Side chains at the interface of a CmtR minibinder

The target is CmtR, a helix-turn-helix transcriptional regulator from Citricoccus. Its site combines a helical stretch near the start of the chain, a later helix, and the loop that follows.

Target sequence: MLTIATRLDVMHRLGRAMADPTRSRILLSLLECPGYPAELARDLGLSRSNVSNHLTCLRDCGIVAVAPEGRRTRYAIADAHLTRALTALVEVTLAVDASAPCMDPGCSVPGCCDAAQAAS

Starting binder, 87 residues: SPISSSSSEEERERMARAYAKAAQEILKKIDENLDEDVEDELLALMVAMAIMGGYLEESKSKELRELKEKLQKEMMKKIDEYLKKKS

In silico complex, binder last:
Amino acid sequence: MLTIATRLDVMHRLGRAMADPTRSRILLSLLECPGYPAELARDLGLSRSNVSNHLTCLRDCGIVAVAPEGRRTRYAIADAHLTRALTALVEVTLAVDASAPCMDPGCSVPGCCDAAQAAS
Amino acid sequence: SPISSSSSEEERERMARAYAKAAQEILKKIDENLDEDVEDELLALMVAMAIMGGYLEESKSKELRELKEKLQKEMMKKIDEYLKKKS
Repeated sequence: MLTIATRLDVMHRLGRAMADPTRSRILLSLLECPGYPAELARDLGLSRSNVSNHLTCLRDCGIVAVAPEGRRTRYAIADAHLTRALTALVEVTLAVDASAPCMDPGCSVPGCCDAAQAAS
Repeated sequence: SPISSSSSEEERERMARAYAKAAQEILKKIDENLDEDVEDELLALMVAMAIMGGYLEESKSKELRELKEKLQKEMMKKIDEYLKKKS
């Protein structure tokens, strides 16, 4: 049974783990299909040690899991609910391009409209 | 930190703003679809807020931290309403 304070602490730990551009690219690749460290490194243009370190962090935070496949080990998103949440997030963030002009006149995000002014 | 490049802080704040905007859009979708099952939207909102918090951990922007606190309160309210509906 988790209290609200404990839930917030878990969310902060997950946010810290996920607030990294390289881990985000790894997660996006895993969202499409499970993968091996060597293939992730090749496909993303990253060193194998860099990918392995990030996968360890994601595993230790419970975001990814090791999925045995005979003699090889695959990484996958740890839980179907997380897959659903990440899929929904991706669809929302694709609709909100950070480099595109802000088109929401009700936007209250500080600094958001500065990018829109530069683009027009 | 003054030793960290200011471009790194600016990049982290830019990412935080993107996720704050995503959270606002998800909240709008929840309000617009009051009679629908919004479990996926709530899960997405929780992840967006967690990532925003991660990017803001060392940020000096009071405006973004205040926005995060406001959005977090709104998120917790929606989660509580959803859980009551499912119980």

All structures and effects on binding here are computed predictions, not measurements. Each mutant carries substitutions in the binder and is compared with the current lead, initially the starting design.

1. Does Asp40Trp sacrifice binding strength? Yes, predicted strength falls. Asp40, in the binder's second helix, lies against target Arg84 and forms a salt bridge with it. Tryptophan removes the charge and adds bulk, either of which could be responsible. The mutant has no reliable placement on the target and is set aside.

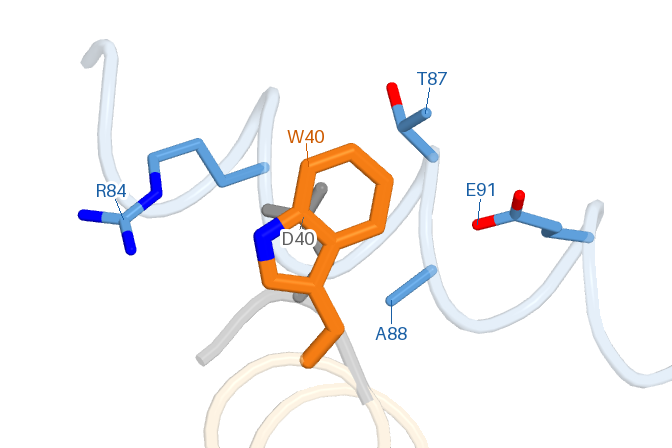
Asp40Trp, with the old side chain gray, the new one orange, and target Arg84, Thr87, Ala88 and Glu91 blue. Dashes in these pictures mark polar contacts in a single prediction; some don't hold up in repeat predictions, and the text doesn't count them.

2. Does Leu43Ser weaken or strengthen binding to the target? It is predicted to weaken it. Leu43, a turn further along the second helix, rests on target Ala85. Small, polar serine probably cannot supply the same nonpolar surface, though its own contacts are uncertain. Leucine stays.

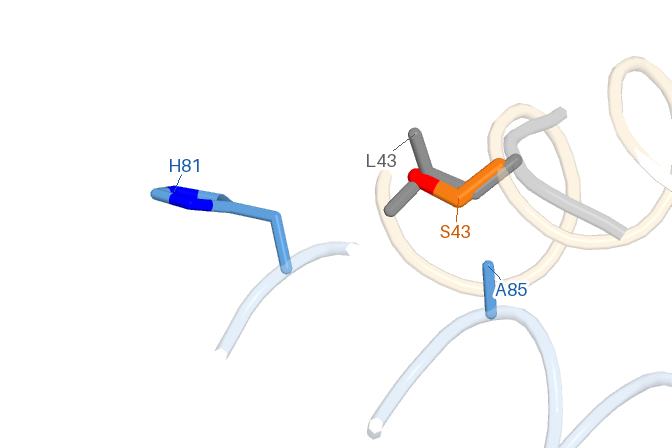
Leu43Ser beside target His81 and Ala85.

3. What does Lys21Met/Asp40Trp do to affinity for the target? It lowers the expected affinity, and no dependable pose emerges. In the current lead, Lys21 of the first helix touches target Cys102, while Asp40 pairs with target Arg84. Asp40Trp is already unfavorable alone, so we learn only that methionine fails to rescue it. Neither is kept.

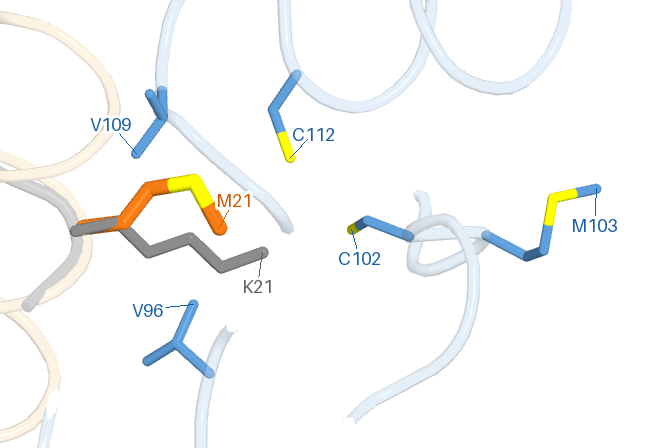
Lys21Met with target Val96, Cys102, Met103, Val109 and Cys112.

4. Which direction does binding move with Ala20Leu/Tyr55Arg? Downward, in the prediction. Ala20 in the first helix meets target Val109, and Tyr55 in the second meets target Ala19. Leucine may crowd a close fit, or arginine may put charge where a ring suits better. With the pose uncertain, neither can be singled out, and both are dropped.

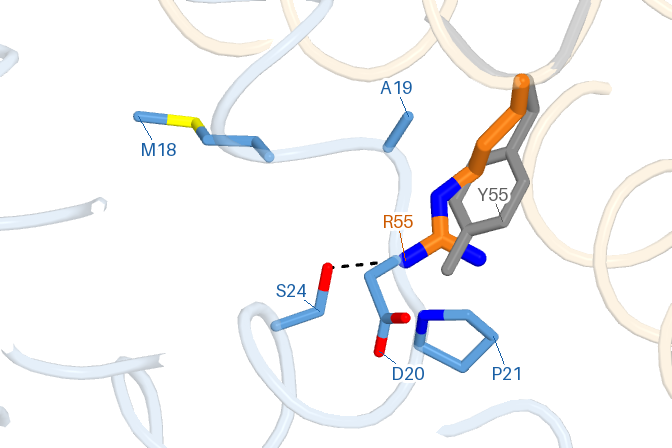
Tyr55Arg near target Met18, Ala19, Asp20 and Pro21.

5. Can Lys29Asn out-bind the current lead? No, it is predicted to fall short, without settling convincingly on the target. Lys29 only grazes target Val92, so contacts do not explain the result. Asparagine is a poorer helix former and might unsettle the binder's first helix. Lysine remains.

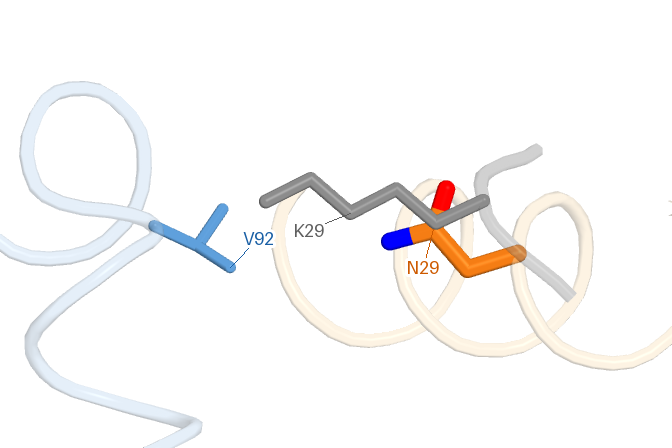
Lys29Asn and target Val92.

6. Does Ala48Trp/Ala50Ser sacrifice binding strength? Yes, computed strength drops and the binding arrangement becomes unclear. Both alanines belong to the second helix, where Ala48 brushes target Leu89 and Ala50 sits against target Met11. Tryptophan may be too large, or serine too polar, but the pair cannot tell us which. Both alanines stay.

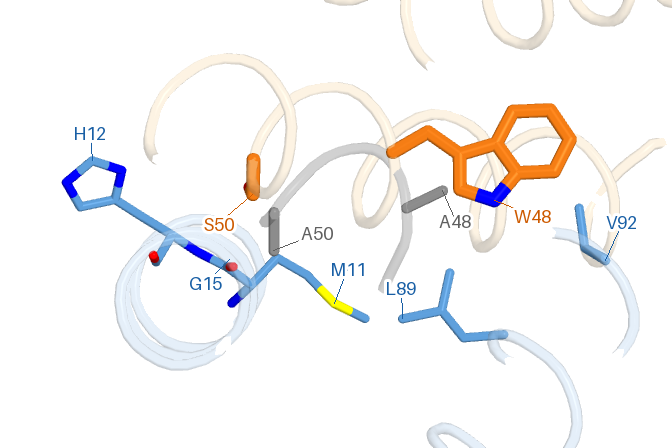
Ala48Trp/Ala50Ser with target Met11, His12, Leu89 and Val92.

7. Does Leu43Val weaken or strengthen binding? Modelled binding weakens, with no trustworthy pose, so leucine stays again. Valine is nonpolar like the leucine that reaches target Ala85, but shorter and less comfortable in a helix. Together with the serine result, this suggests that position 43 needs reach or helical stability as well as hydrophobicity.

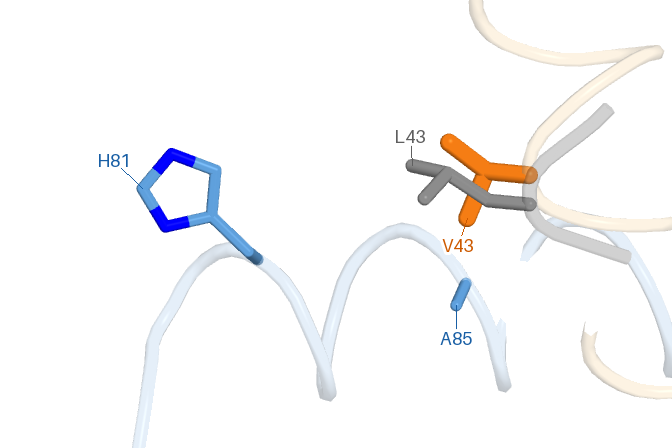
Leu43Val beside target His81 and Ala85.

8. What does Ala50Tyr/Tyr55Leu do to affinity? It lowers predicted affinity and is not kept. The original residues contact target Met11 and Ala19 respectively, while their replacements cannot be placed reliably. Each position has now appeared in two unfavorable pairs, which hints at a preference for small at 50 and aromatic at 55 without isolating either.

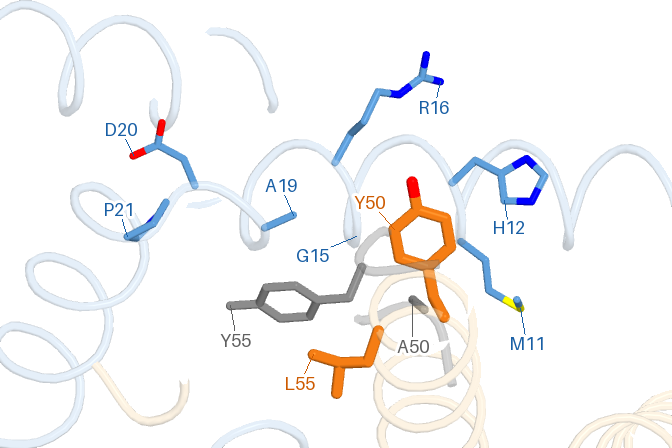
Ala50Tyr/Tyr55Leu with target Met11, His12, Arg16 and Ala19.

9. Which direction does binding move with Glu63Asp? Nowhere much; the prediction stays about flat. Glu63 in the third helix leans on target Pro110, whereas the shorter aspartate holds no lasting contact. Binder Met76 also leaves target Ile4. These contacts apparently contribute little, and the current lead is unchanged.

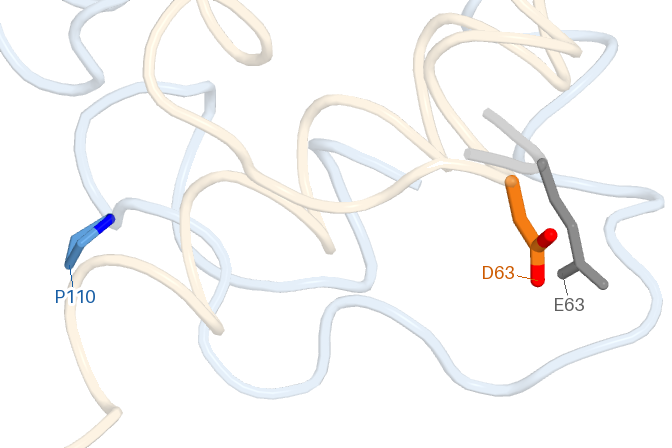
Glu63Asp and target Pro110.

10. Can Ala18Phe/Ile26Leu out-bind the current lead? Yes, it is predicted to, and both first-helix substitutions are carried forward. Ala18 has no consistent partner, but phenylalanine reaches target Thr93 and Asp97. Leu26 keeps isoleucine's contact with target Val92. Elsewhere, binder Glu25 and Ala44 gain target Val92 and Ala85 respectively, while binder Met46 loses target Met11. The surface covered by the new ring is a plausible cause, though leucine may share the credit.

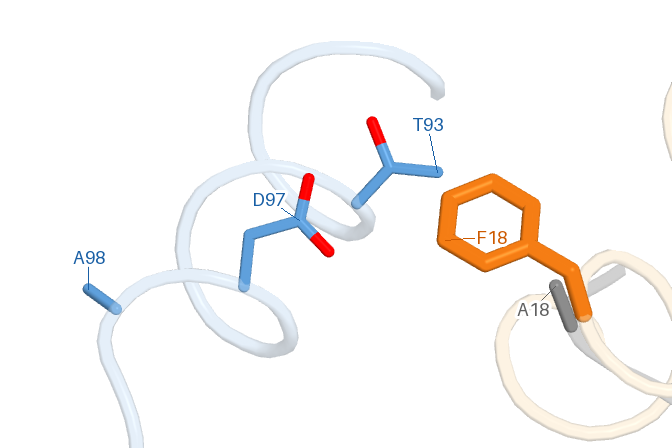
Ala18Phe with target Thr93, Asp97 and Ala98.

11. Does Leu26Ile/Ala44Ile sacrifice binding strength? Yes, the predicted loss is large, and no credible pose remains. Position 26, against target Val92, returns to its starting residue. Ala44 in the second helix nestles among target Ala85, Ala88 and Leu89, where branched isoleucine could wedge the helices apart. Crowding seems the likelier cause, but it is not tested alone. Neither substitution is kept.

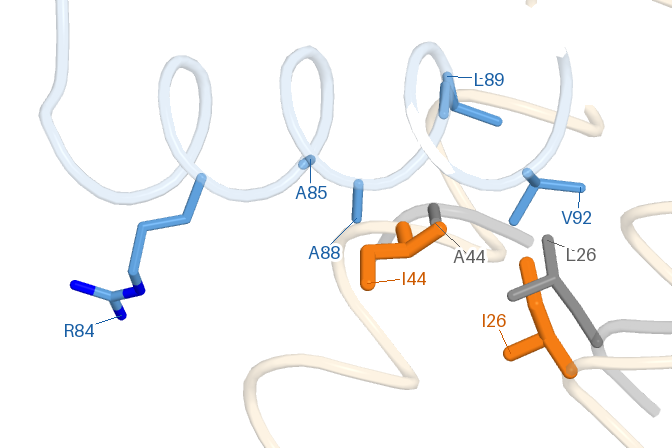
Leu26Ile/Ala44Ile with target Ala85, Ala88, Leu89 and Val92.

12. Does Ser1Gly/Ser7Leu weaken or strengthen binding? It strengthens computed binding and becomes the current lead. Neither serine, in the binder's opening loop, keeps hold of the target, and nor does Gly1. Leu7, however, settles against target Pro21. Pairing leucine with the nonpolar proline ring could explain the gain, although an effect of glycine is not excluded.

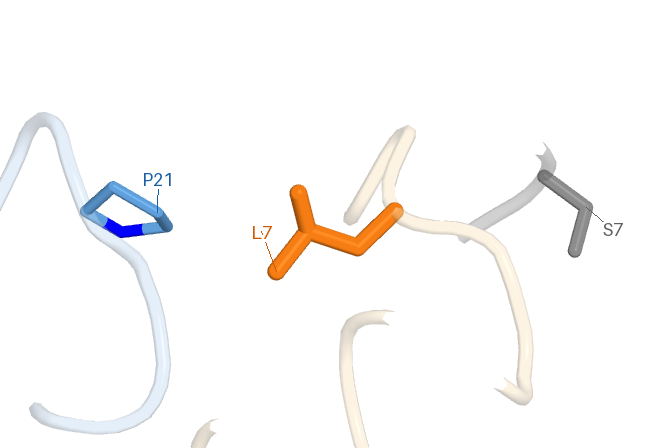
Ser7Leu near target Pro21, with the old binder laid onto the new pose.

13. What does Phe18Tyr do to affinity? It lowers the modelled affinity. In the current lead, Phe18 lies on target Thr93 and Val96. Tyrosine keeps both, adds target Ala98 and hydrogen-bonds to the Thr93 backbone, while binder Met46 loses target Ile4. The new bond may not repay the cost of stripping water from the hydroxyl, so extra local contacts need not help. Phenylalanine stays.

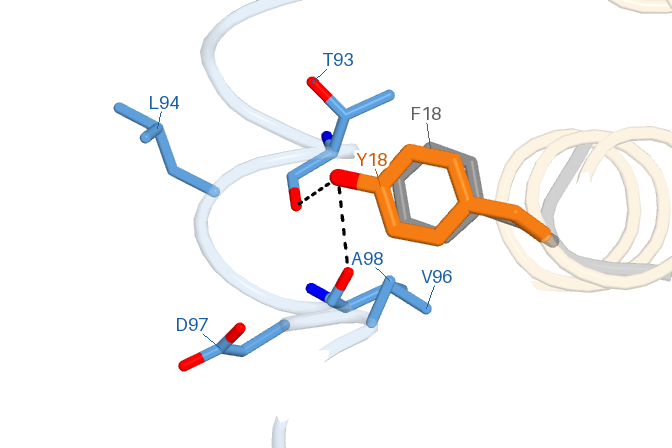
Phe18Tyr with target Thr93, Val96, Asp97 and Ala98.

14. Which direction does binding move with Glu25Leu/Ile51Gln? Steeply downward, by prediction. Glu25 in the first helix skims target Val92 and Val96, and leucine makes fuller contact with Val96. In the second helix, glutamine still meets target Met18 as Ile51 does, but binder Met46 loses target Ile4. Burying a polar amide against methionine may be costly, although removing the charge at 25 could also matter. Both substitutions are dropped.

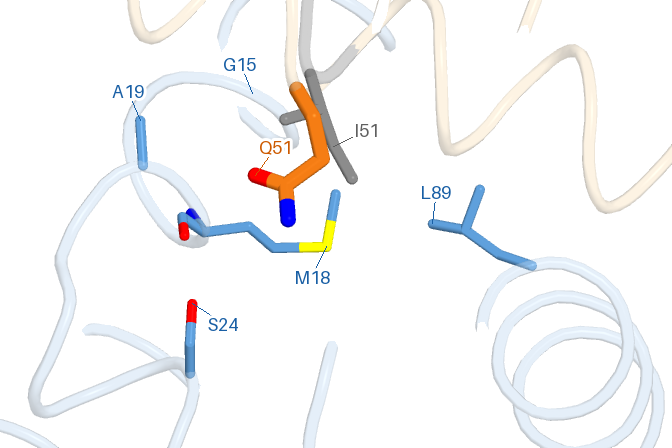
Ile51Gln with target Gly15, Met18, Ala19 and Leu89.

15. Can Val47Leu out-bind the current lead? Yes, it is expected to, and it is carried forward. Val47, in the second helix, touches target Met18 and Leu89. Leucine keeps these and extends to target Leu14, Ala85 and Leu86, apparently filling a hydrophobic hollow between two target helices. Binder Ala50, Ile51 and Leu83 also pick up target His12, Gly15 and Ile4 respectively, suggesting a closer fit overall.

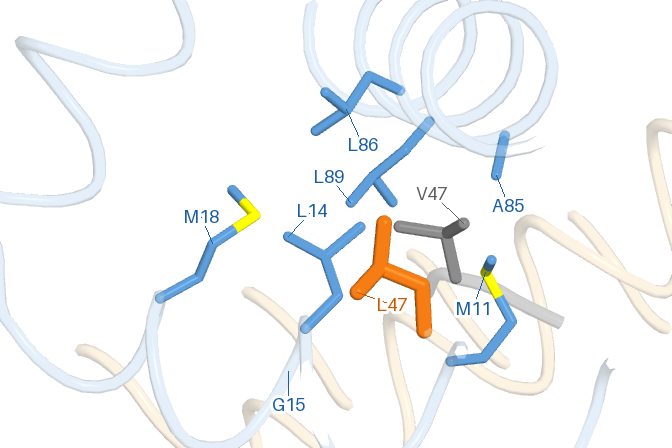
Val47Leu among target Leu14, Met18, Ala85, Leu86 and Leu89.

16. Does Met46Tyr/Gly54Ala sacrifice binding strength? No, predicted strength improves, and both second-helix substitutions join the current lead. Met46 at this stage contacts target Ile4, Leu8 and Met11, and tyrosine trades Ile4 for target His12. Position 54 remains at the fringe of target Arg16 and Ala19. Binder Phe18 and Ile79 gain target Asp97 and Leu8 respectively, while binder Leu43 and Leu47 leave target Ala85, and binder Glu39 loses a salt bridge to target Arg84. The broad ring may fit better, alanine may steady the helix, or both.

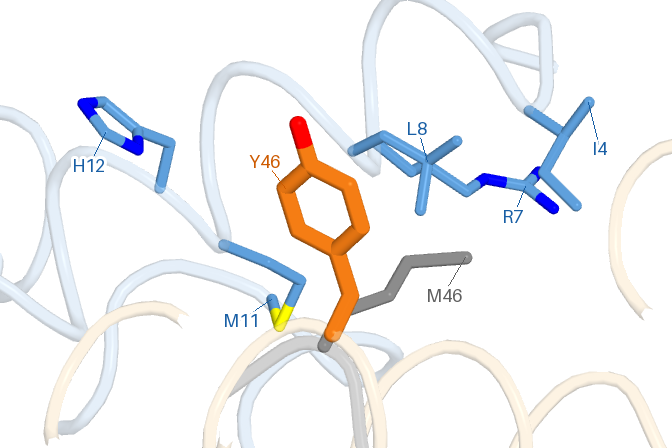
Met46Tyr with target Ile4, Arg7, Leu8, Met11 and His12.

17. Does Glu39Asp weaken or strengthen binding? It greatly weakens predicted binding. Glu39 in the second helix forms a salt bridge with target Arg7, which aspartate, one carbon shorter, seems unable to reach. Binder Leu43 shifts from target Arg7 and Met11 to Ala85, and binder Ala20 loses target Val109. New hydrogen bonds from binder Tyr46 to the target backbone at Arg7 and Met11 do not compensate. Glutamate stays, its length evidently mattering more here than at position 63.

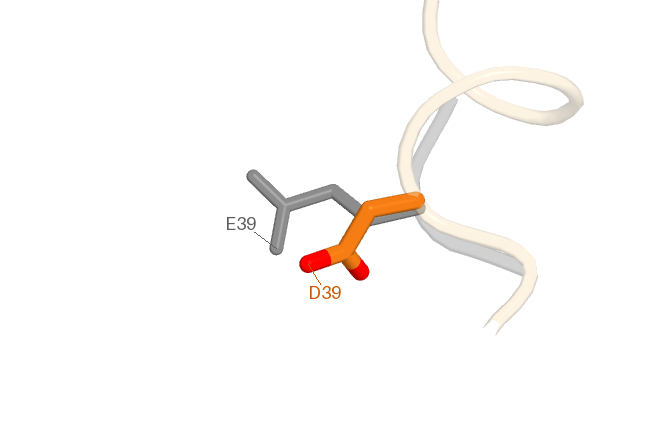
Glu39Asp with the old binder laid onto the new pose and no target residue near enough to draw.

18. What does Leu47Lys do to affinity? It sharply lowers the computed affinity, leaving no convincing bound arrangement. Leu47 is surrounded by target Met11, Leu14, Met18 and Leu89. Lysine would presumably bury a charge among side chains that cannot balance it, so leucine is retained.

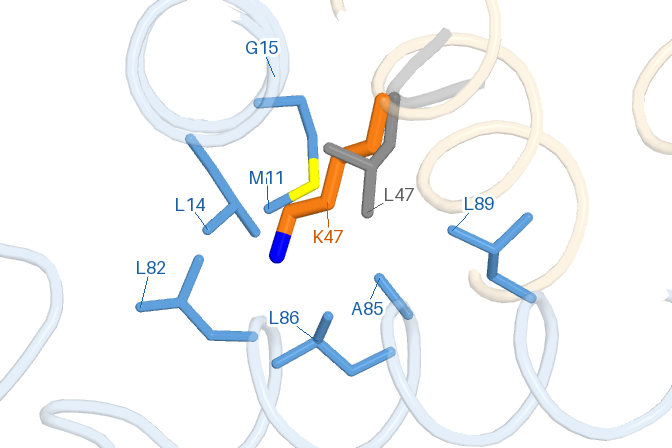
Leu47Lys laid onto the earlier design's pose, among target Met11, Leu14, Leu86 and Leu89.

The best design overall comes from mutant 16 and carries Ser1Gly/Ser7Leu/Ala18Phe/Ile26Leu/Met46Tyr/Val47Leu/Gly54Ala. It is predicted to bind far better than the start, with a confidently modelled interface.

Final sequence: GPISSSLSEEERERMARFYAKAAQELLKKIDENLDEDVEDELLALYLAMAIMGAYLEESKSKELRELKEKLQKEMMKKIDEYLKKKS

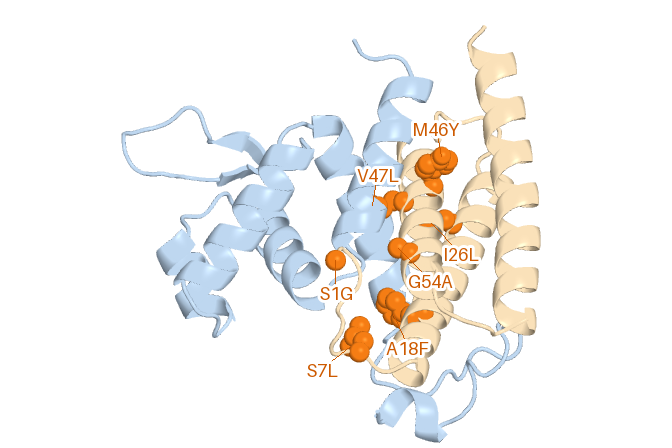
The whole final complex, with the target pale blue, the binder pale orange, and side chains that differ from the start as orange spheres.

The predictions favor a hydrophobic core on the binder's second helix. The clearest cases are leucine at 47, between target Met11, Leu14, Met18 and Leu89, and leucine at 43, against target Arg7, Leu8 and Met11. Beside this core, binder Glu39 and Asp40 pair with target Arg7 and Arg84, and position 39 appears to need glutamate's full length. On the first helix, phenylalanine is preferred to tyrosine at 18, facing target Thr93 and the loop beyond.

Paired substitutions give more tentative support to small alanines at binder positions 44, 50 and 54, tyrosines at 46 and 55, isoleucine at 51, and leucines at 7 and 26. The predictions argue against putting charged or small polar side chains in the core, shortening those at 39 or 43, and probably adding bulk where the helices already meet closely.